Student: A tryptophan sits in a loop at one end of the site on this target, a flavodoxin-like domain-containing protein from Fusobacterium.

Target: MVFLGYPIWHGDLPMAFYTFLDENNLSGKRIVLFSTHEGSGISRTDSAIRNYTKGKVVDNVLSIRGKRVQDSKAVPDVKNWIKTLRDSKTI

Starting nanobody: QVQLVESGGGLVQAGGSLRLSCAASRRTLFLLSHAWFRQAPGKEREFVAKIDVIFDTTTYGDSVKGRFTISRDNAEYLVYLQMDSLKPEDTAVYYCAASFFMTEESTEVRFAYWGQGTQVTVSS

Predicted structure:
């Protein structure tokens, strides 16, 4: 199982992220997604990653607006997300 | 694009301390693993330390355990390497690196971004 973090810029994934996916075979692995965005939301990048990697993307995806990263509330959101994943035995 | 820049290198006497910093050019919370590597002249690049963003789990190379500490500051997007009890054998160029996923892998193949390096020289 892997945690995969990525930015969403202009509603899309950066080239460096696709290069990374090509170099690291995630087919058949359980993938937990964490994304940052600039206001576009997740923009179906979870579906794109599932299709591109043939990985088993976990449904509970955390997507944080990038401006909130310095917000004191972003850390609790990550911790609550992890707790939810543990309580559901996803991780 | 993301660029990583190391700072804090220099000349120090054996037994001394240094603190290295790694700064990112933009908000990078999405980079889930951060690491330090080093390379001495004529040697292969060696894993030094790693920290994950989600669990703050740290891992160290055997040669630096108990002497070096990796940490990060979310508010400033900084990753630090505190190096104590320095030895001449610690002389190397130190590189920070970052990855899109949490990894136990210490090879540079799993790291997407690399800094240009900062020189640390420990005199006897």
């Amino acid at each position: 199982m892997v945690f995969l973090g990525y930015p969403i810029w202009h509603g899309d994934l950066p080239m460096a992220f696709y290069t990374f996916l090509d170099e690291n075979n995630l087919s058949g692995k359980r993938i937990v997604l964490f994304s940052t965005h600039e206001g576009s939301g997740i923009s179906r990048t979870d579906s794109a990653i599932r299709n591109y990697t043939k990985g088993k993307v976990v449904d509970n995806v955390l997507s944080i607006r990038g401006k909130r990263v310095q917000d004191s509330k972003a850390v609790p959101d990550v911790k609550n997300w992890i707790k939810t994943l543990r309580d559901s035995k996803t991780i | 694009q993301v660029q990583l820049v190391e700072s804090g290198g220099g000349l120090v006497q054996a037994g001394g301390s240094l603190r290295l910093s790694c700064a990112a050019s933009r908000r990078t919370l999405f980079l889930l693993s951060h690491a330090w590597f080093r390379q001495a002249p004529g040697k292969e690049r060696e894993f030094v330390a790693k920290i994950d963003v989600i669990f703050d789990t740290t891992t160290y190379g055997d040669s630096v355990k108990g002497r070096f500490t990796i940490s990060r500051d979310n508010a400033e997007y900084l990753v630090y390497l505190q190096m104590d009890s320095l030895k001449p054998e610690d002389t190397a160029v130190y590189y920070c690196a970052a990855s899109f996923f949490m990894t136990e892998e210490s090879t540079e193949v799993r790291f997407a971004y690399w800094g240009q390096g900062t020189q640390v020289t420990v005199s006897s």

How do they meet?

Tutor: All structures and outcomes here are computed, not measured. Numbering runs sequentially along each chain. That tryptophan, target W9, meets binder R26 and F30 in CDR1. In CDR3, binder F100 and M102 form backbone hydrogen bonds with target strand residues G5 and F3. Changes always name binder residues, and each design is compared with the best so far, the incumbent.

Student: Does L32V/F55P/R110M weaken or strengthen association? L32 rests on target F3, L4, G5 and F34, F55 on F3 and I82, and R110 grazes F20 and N24.

Tutor: It is predicted to weaken it greatly, and no reliable complex emerges. Shortening L32 and putting proline in CDR2 may both remove hydrophobic cover, but their effects are inseparable.

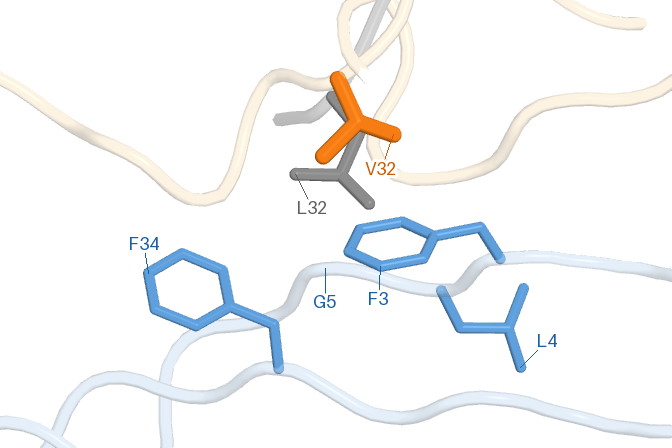
L32V beside target F3, L4, G5 and F34, with the old side chain gray, the new orange and the target blue. In every panel, a dashed line is a polar contact in that particular model; only those that persist from model to model count as bonds in the text.

Student: Should I expect better or worse binding from I54L/F101I? I54 touches target F3 and I82; F101 touches L4, F20 and N24.

Tutor: Better, by prediction, making this the incumbent. L54 keeps F3, I101 trades N24 for V2, and binder R110 gains a hydrogen bond to target E23's backbone. Isoleucine may fit the strand better, though either change could be responsible.

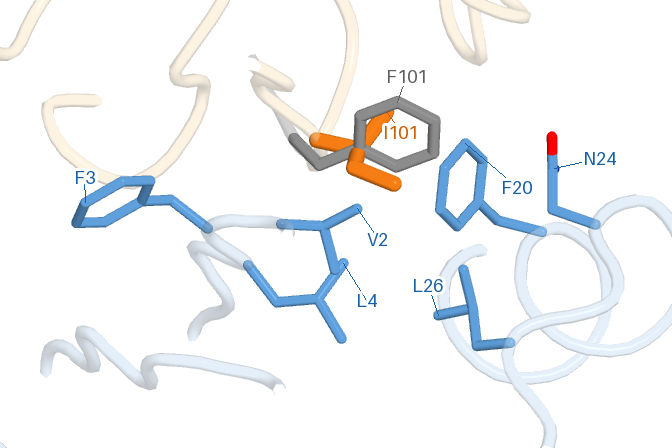
F101I near target V2, L4, F20 and N24.

Student: Does R27D/F30L/E104P gain or lose affinity? R27 contacts target Q70, F30 covers G5, Y6, P7 and W9, and E104 brushes M1.

Tutor: It loses much of its predicted affinity. D27 and P104 make no lasting contact, while L30 moves toward target F34 and T36, keeping only P7. Binder R26 also leaves W9, so uncovering that aromatic patch may contribute.

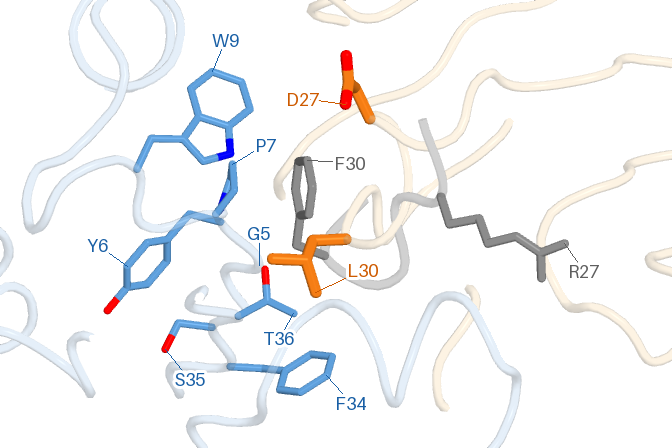
F30L and R27D near target Y6, P7, W9 and T36.

Student: Is F30S/D56E an improvement or a regression? F30 covers that same patch, and D56 has no regular partner.

Tutor: A predicted regression. S30 retains target G5 and Y6 but loses P7 and W9, and E56 stays unengaged. Serine is probably too small to replace the ring.

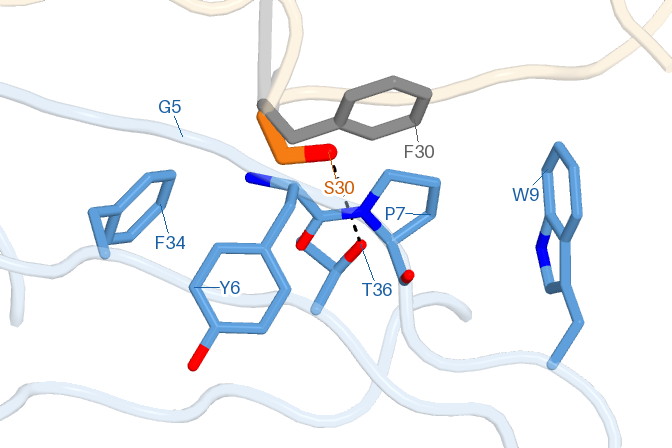
F30S near target G5, Y6, P7 and W9.

Student: L29 lies against target F34 and V69. Does L29M weaken or strengthen association?

Tutor: Neither, in the prediction. Methionine keeps both and adds A74, apparently an equivalent hydrophobic fit.

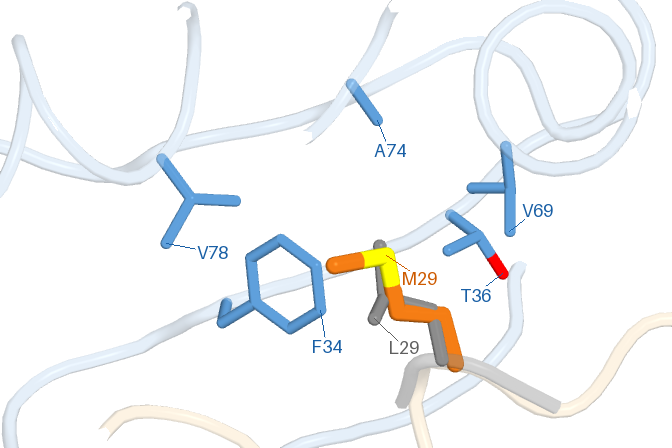
L29M near target F34, V69 and A74.

Student: I'm considering ordering R27Y, replacing the arginine against target Q70. Better or worse?

Tutor: Predicted binding is about the same. Y27 hydrogen-bonds to target W9 and touches T36 and G66, but binder R110 loses its bond to E23, perhaps offsetting the gain.

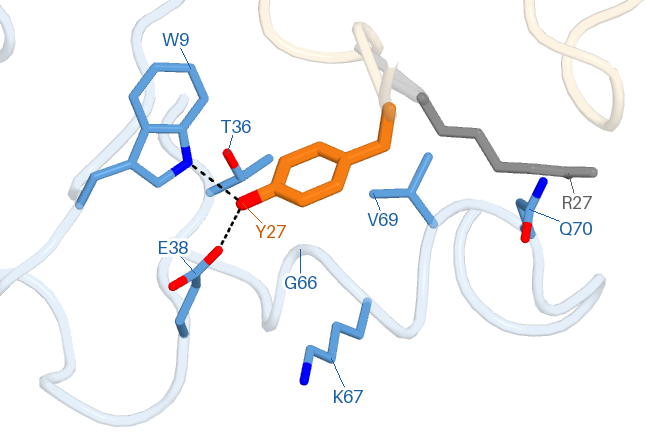
R27Y near target W9, T36, G66 and Q70.

Student: Does F100M/Y113F gain or lose affinity? F100 sits against target G5, A16, F17 and F20, while Y113 skims A16.

Tutor: It loses predicted affinity. M100 keeps the backbone bond, but neither new residue holds A16, and binder R26 and F30 leave W9. A flexible chain may brace the interface less well than a ring, though the lost hydroxyl could also matter.

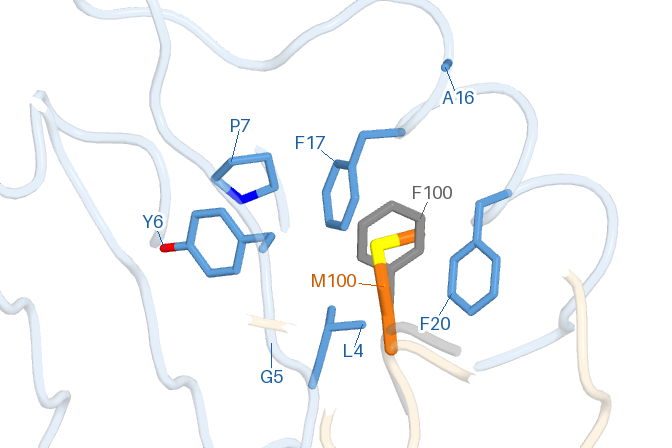
F100M near target G5, A16, F17 and F20.

Student: V109 in CDR3 has no consistent target contact. Is V109R an improvement or a regression?

Tutor: A predicted improvement, and the new incumbent. R109 forms a backbone hydrogen bond to target N24, and binder R110 switches its bond from E23 to N24. Arginine plausibly suits this polar edge, where E23 is acidic.

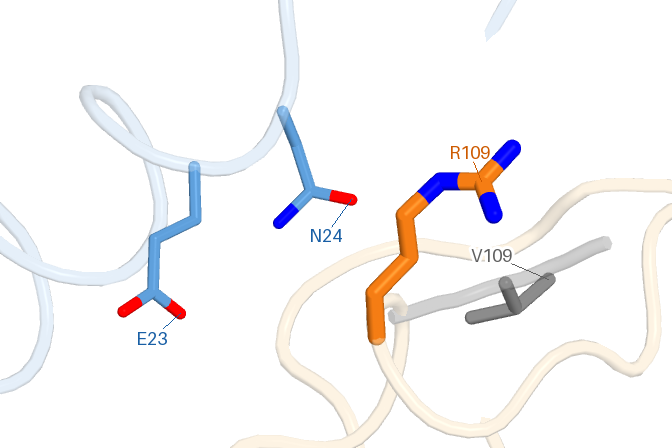
V109R near target E23 and N24, with the old binder laid onto the new pose.

Student: Does L29G, removing the side chain against target F34 and V69, weaken or strengthen association?

Tutor: Neither is predicted. G29 only grazes those residues and T36, while binder R27 gains a salt bridge with target E38. The leucine's packing seems dispensable or compensated.

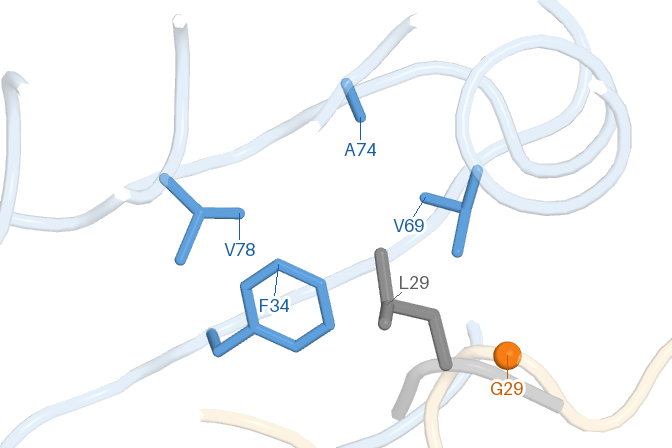
L29G near target F34 and V69.

Student: Would L54E/F100R/R110N bind better or worse? L54 touches target F3, F100 lies among G5, A16, F17 and F20, and R110 bonds to N24.

Tutor: Far worse, by prediction, with no dependable pose. Burying charges at two hydrophobic contacts is the likely cost, although R110N may contribute.

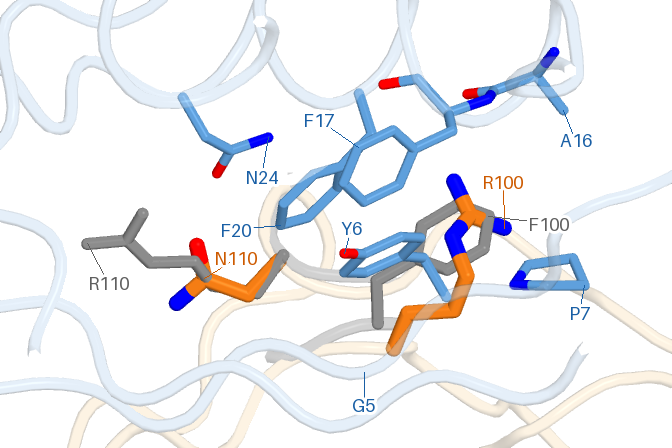
F100R and R110N near target F17, F20 and N24, laid onto the earlier design's pose.

Student: With R109 present, does L29M gain or lose affinity? The leucine still meets target F34 and V69.

Tutor: Neither; predicted affinity is conserved. M29 keeps both and reaches V78, so extra contact here again seems to buy little.

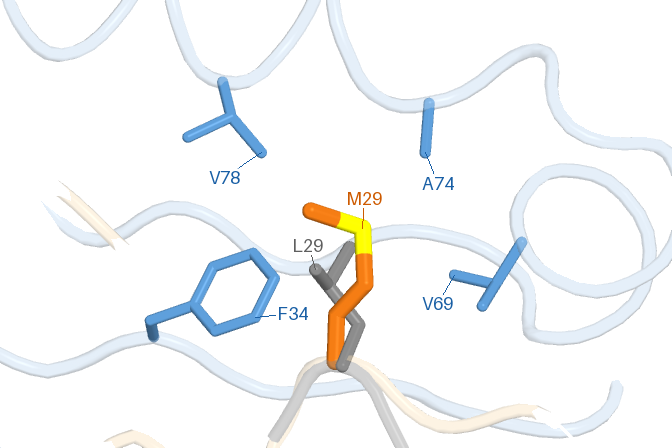
L29M near target F34, V69 and V78.

Student: Is R27T/L29G/E104D an improvement or a regression? R27 touches target Q70, L29 touches F34 and V69, and E104 has no steady partner.

Tutor: A predicted improvement, so it becomes the incumbent. T27 brushes W9, G29 brushes F34 and V69, and D104 stays free. Binder F30 gains target G5, and F100 trades G5 for Y6. Smaller CDR1 residues may let those rings settle, but the contacts don't clearly explain the gain.

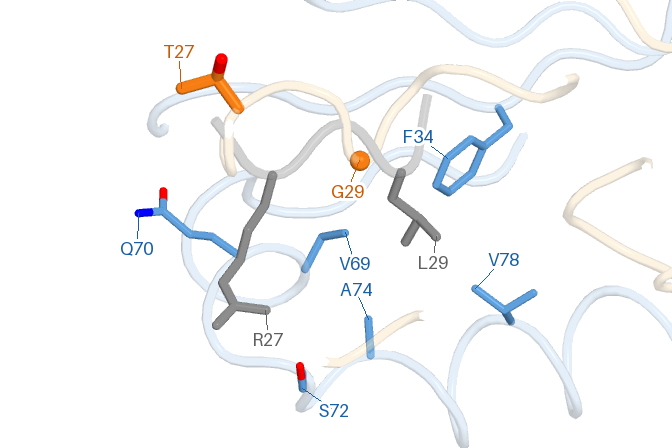
R27T and L29G near target F34, V69 and Q70.

Student: S99 only just reaches target F20. Does S99L weaken or strengthen association?

Tutor: It weakens it sharply in the model. L99 finds no stable contact, the binder shifts, and its F30 loses target W9. Leucine probably crowds a position that needs something small.

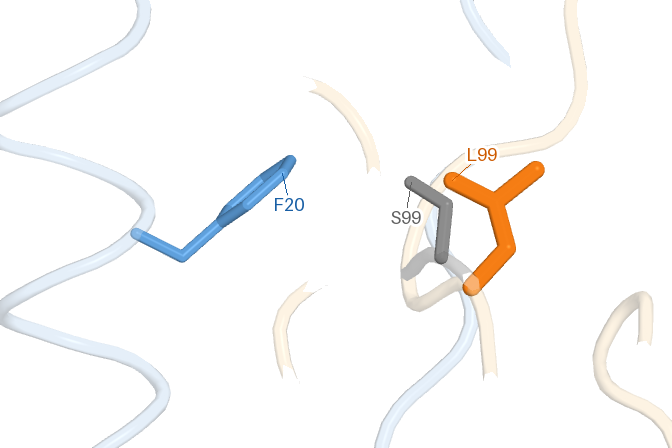
S99L near target F20.

Student: Would L54I/I101F/R109V, restoring three starting residues, bind better or worse? L54 touches target F3, I101 touches V2, L4 and F20, and R109 touches E23 and N24.

Tutor: Worse, by prediction. I54 regains I82, F101 swaps V2 for N24 and L26, and V109 loses packing on N24. That backbone bond survives, so it doesn't require arginine. The loss fits the earlier gains without singling out one change.

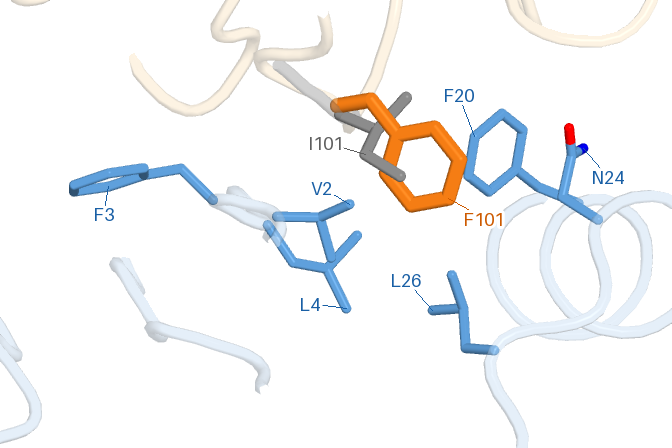
I101F near target V2, L4, F20, N24 and L26.

Student: Does F30M/Y113I gain or lose affinity? F30 spans target G5, Y6, P7 and W9, and Y113 rests on A16.

Tutor: It loses heavily in predicted affinity. M30 keeps Y6 and P7 and adds T36 but misses G5 and W9, while I113 disengages. Hydrophobicity alone may not replace these rings.

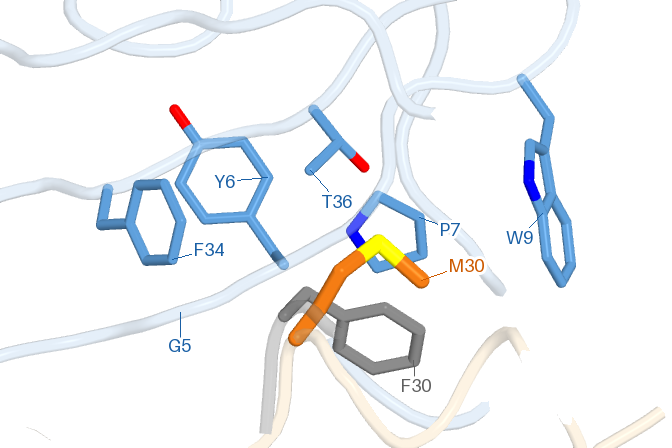
F30M near target Y6, P7, W9 and T36.

Student: Is L54R/R109K an improvement or a regression? L54 lies on target F3, and R109 on E23 and N24.

Tutor: A large predicted regression, without a credible pose. Lysine preserves the charge at 109, so I suspect the new charge beside F3, though it isn't isolated.

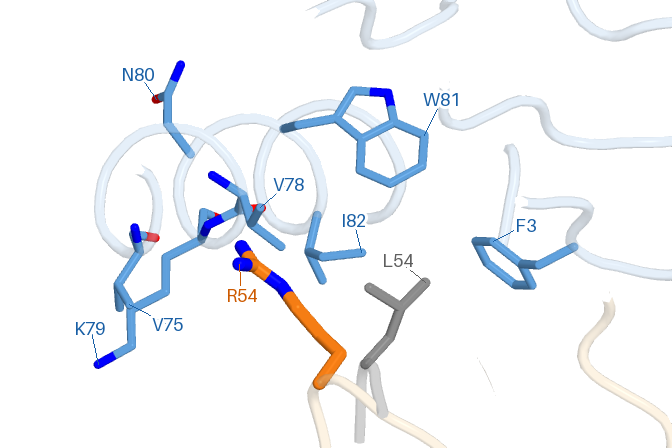
L54R near target F3, W81 and I82, laid onto the earlier design's pose.

Student: F100 now contacts target Y6, A16, F17 and F20. Does F100I weaken or strengthen association?

Tutor: It is predicted to weaken it markedly. I100 keeps F17, F20 and the backbone bond and adds L4, but loses Y6 and A16. Binder F30 also leaves target W9. This single change suggests the pocket needs a broad, flat ring.

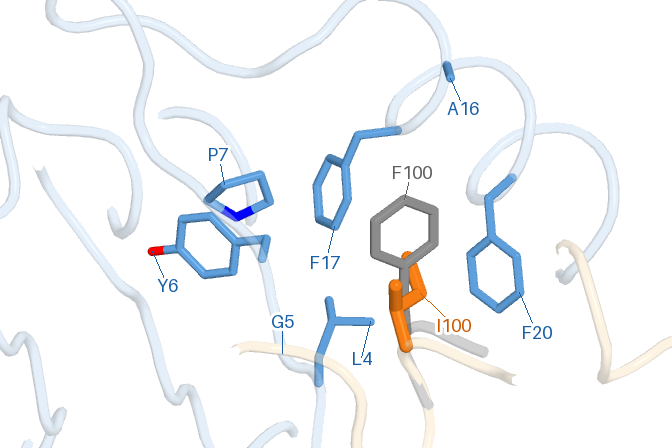
F100I near target L4, Y6, A16, F17 and F20.

Student: Should I expect better or worse from F30L/L32V/L54F? F30 covers target G5, Y6, P7 and W9, L32 covers F3, L4, G5 and F34, and L54 meets F3.

Tutor: Predicted binding drops steeply. L30 touches only T36, V32 scarcely reaches F3 and G5, and F54 moves to F34 and V78. Together they seem to leave the strand poorly covered.

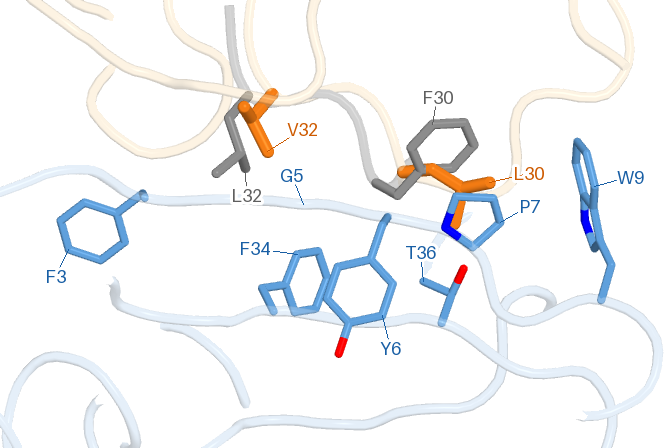
F30L and L32V near target F3, G5, W9 and F34.

Student: M102 meets target F3 through both packing and a backbone bond. Does M102E gain or lose affinity?

Tutor: Neither; predicted affinity holds. E102 loses the packing but keeps the bond, while binder L54 and F55 gain target W81 and I91, respectively. The backbone probably matters most here.

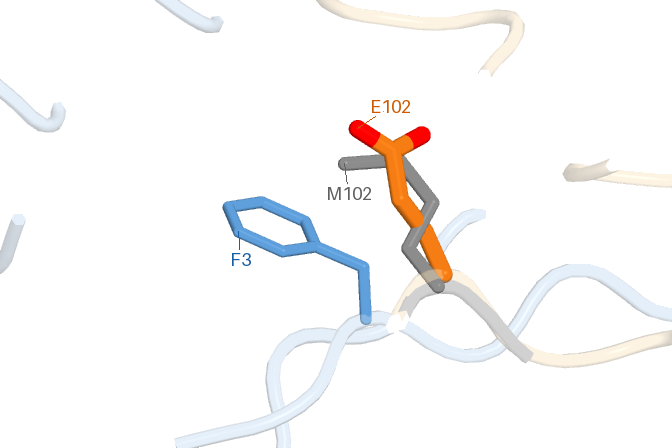
M102E beside target F3.

Student: Which design is best overall?

Tutor: The one carrying R27T/L29G/I54L/F101I/E104D/V109R, predicted to bind far better than the start, with a confidently modelled interface.

Its sequence: QVQLVESGGGLVQAGGSLRLSCAASRTTGFLLSHAWFRQAPGKEREFVAKIDVLFDTTTYGDSVKGRFTISRDNAEYLVYLQMDSLKPEDTAVYYCAASFIMTDESTERRFAYWGQGTQVTVSS

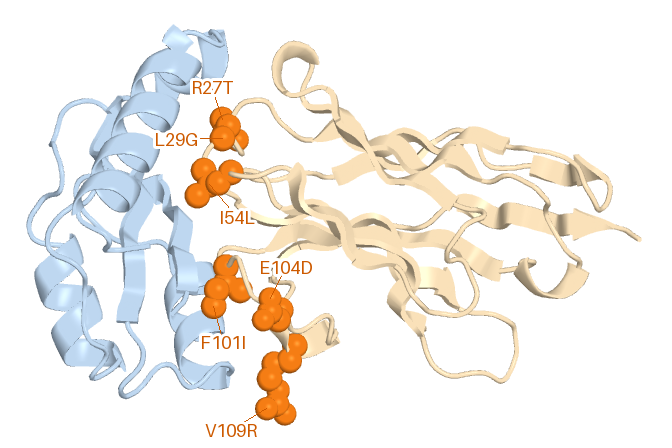
The final complex, with the target pale blue, the binder pale orange and side chains differing from the start as orange spheres.

Student: What does this target want from a binder?

Tutor: The predictions favor backbone pairing from binder positions 100 and 102 to target G5 and F3, surrounded by well-fitted hydrophobic side chains. The clearest is binder F100 against target Y6, A16, F17 and F20. Combined changes also support binder F30 over target P7 and W9, L32 on the strand, L54 and F55 on F3, and I101 against V2, L4 and F20. At the polar edge, they favor binder R109 and R110 beside target N24.

Binder positions 27 and 29 and the side chain at 102 look tolerant. The predictions argue against bulk at 99 and losing the ring at 100 and, less directly, against losing the ring at 30, shortening 32, or placing charge at 54 or 100.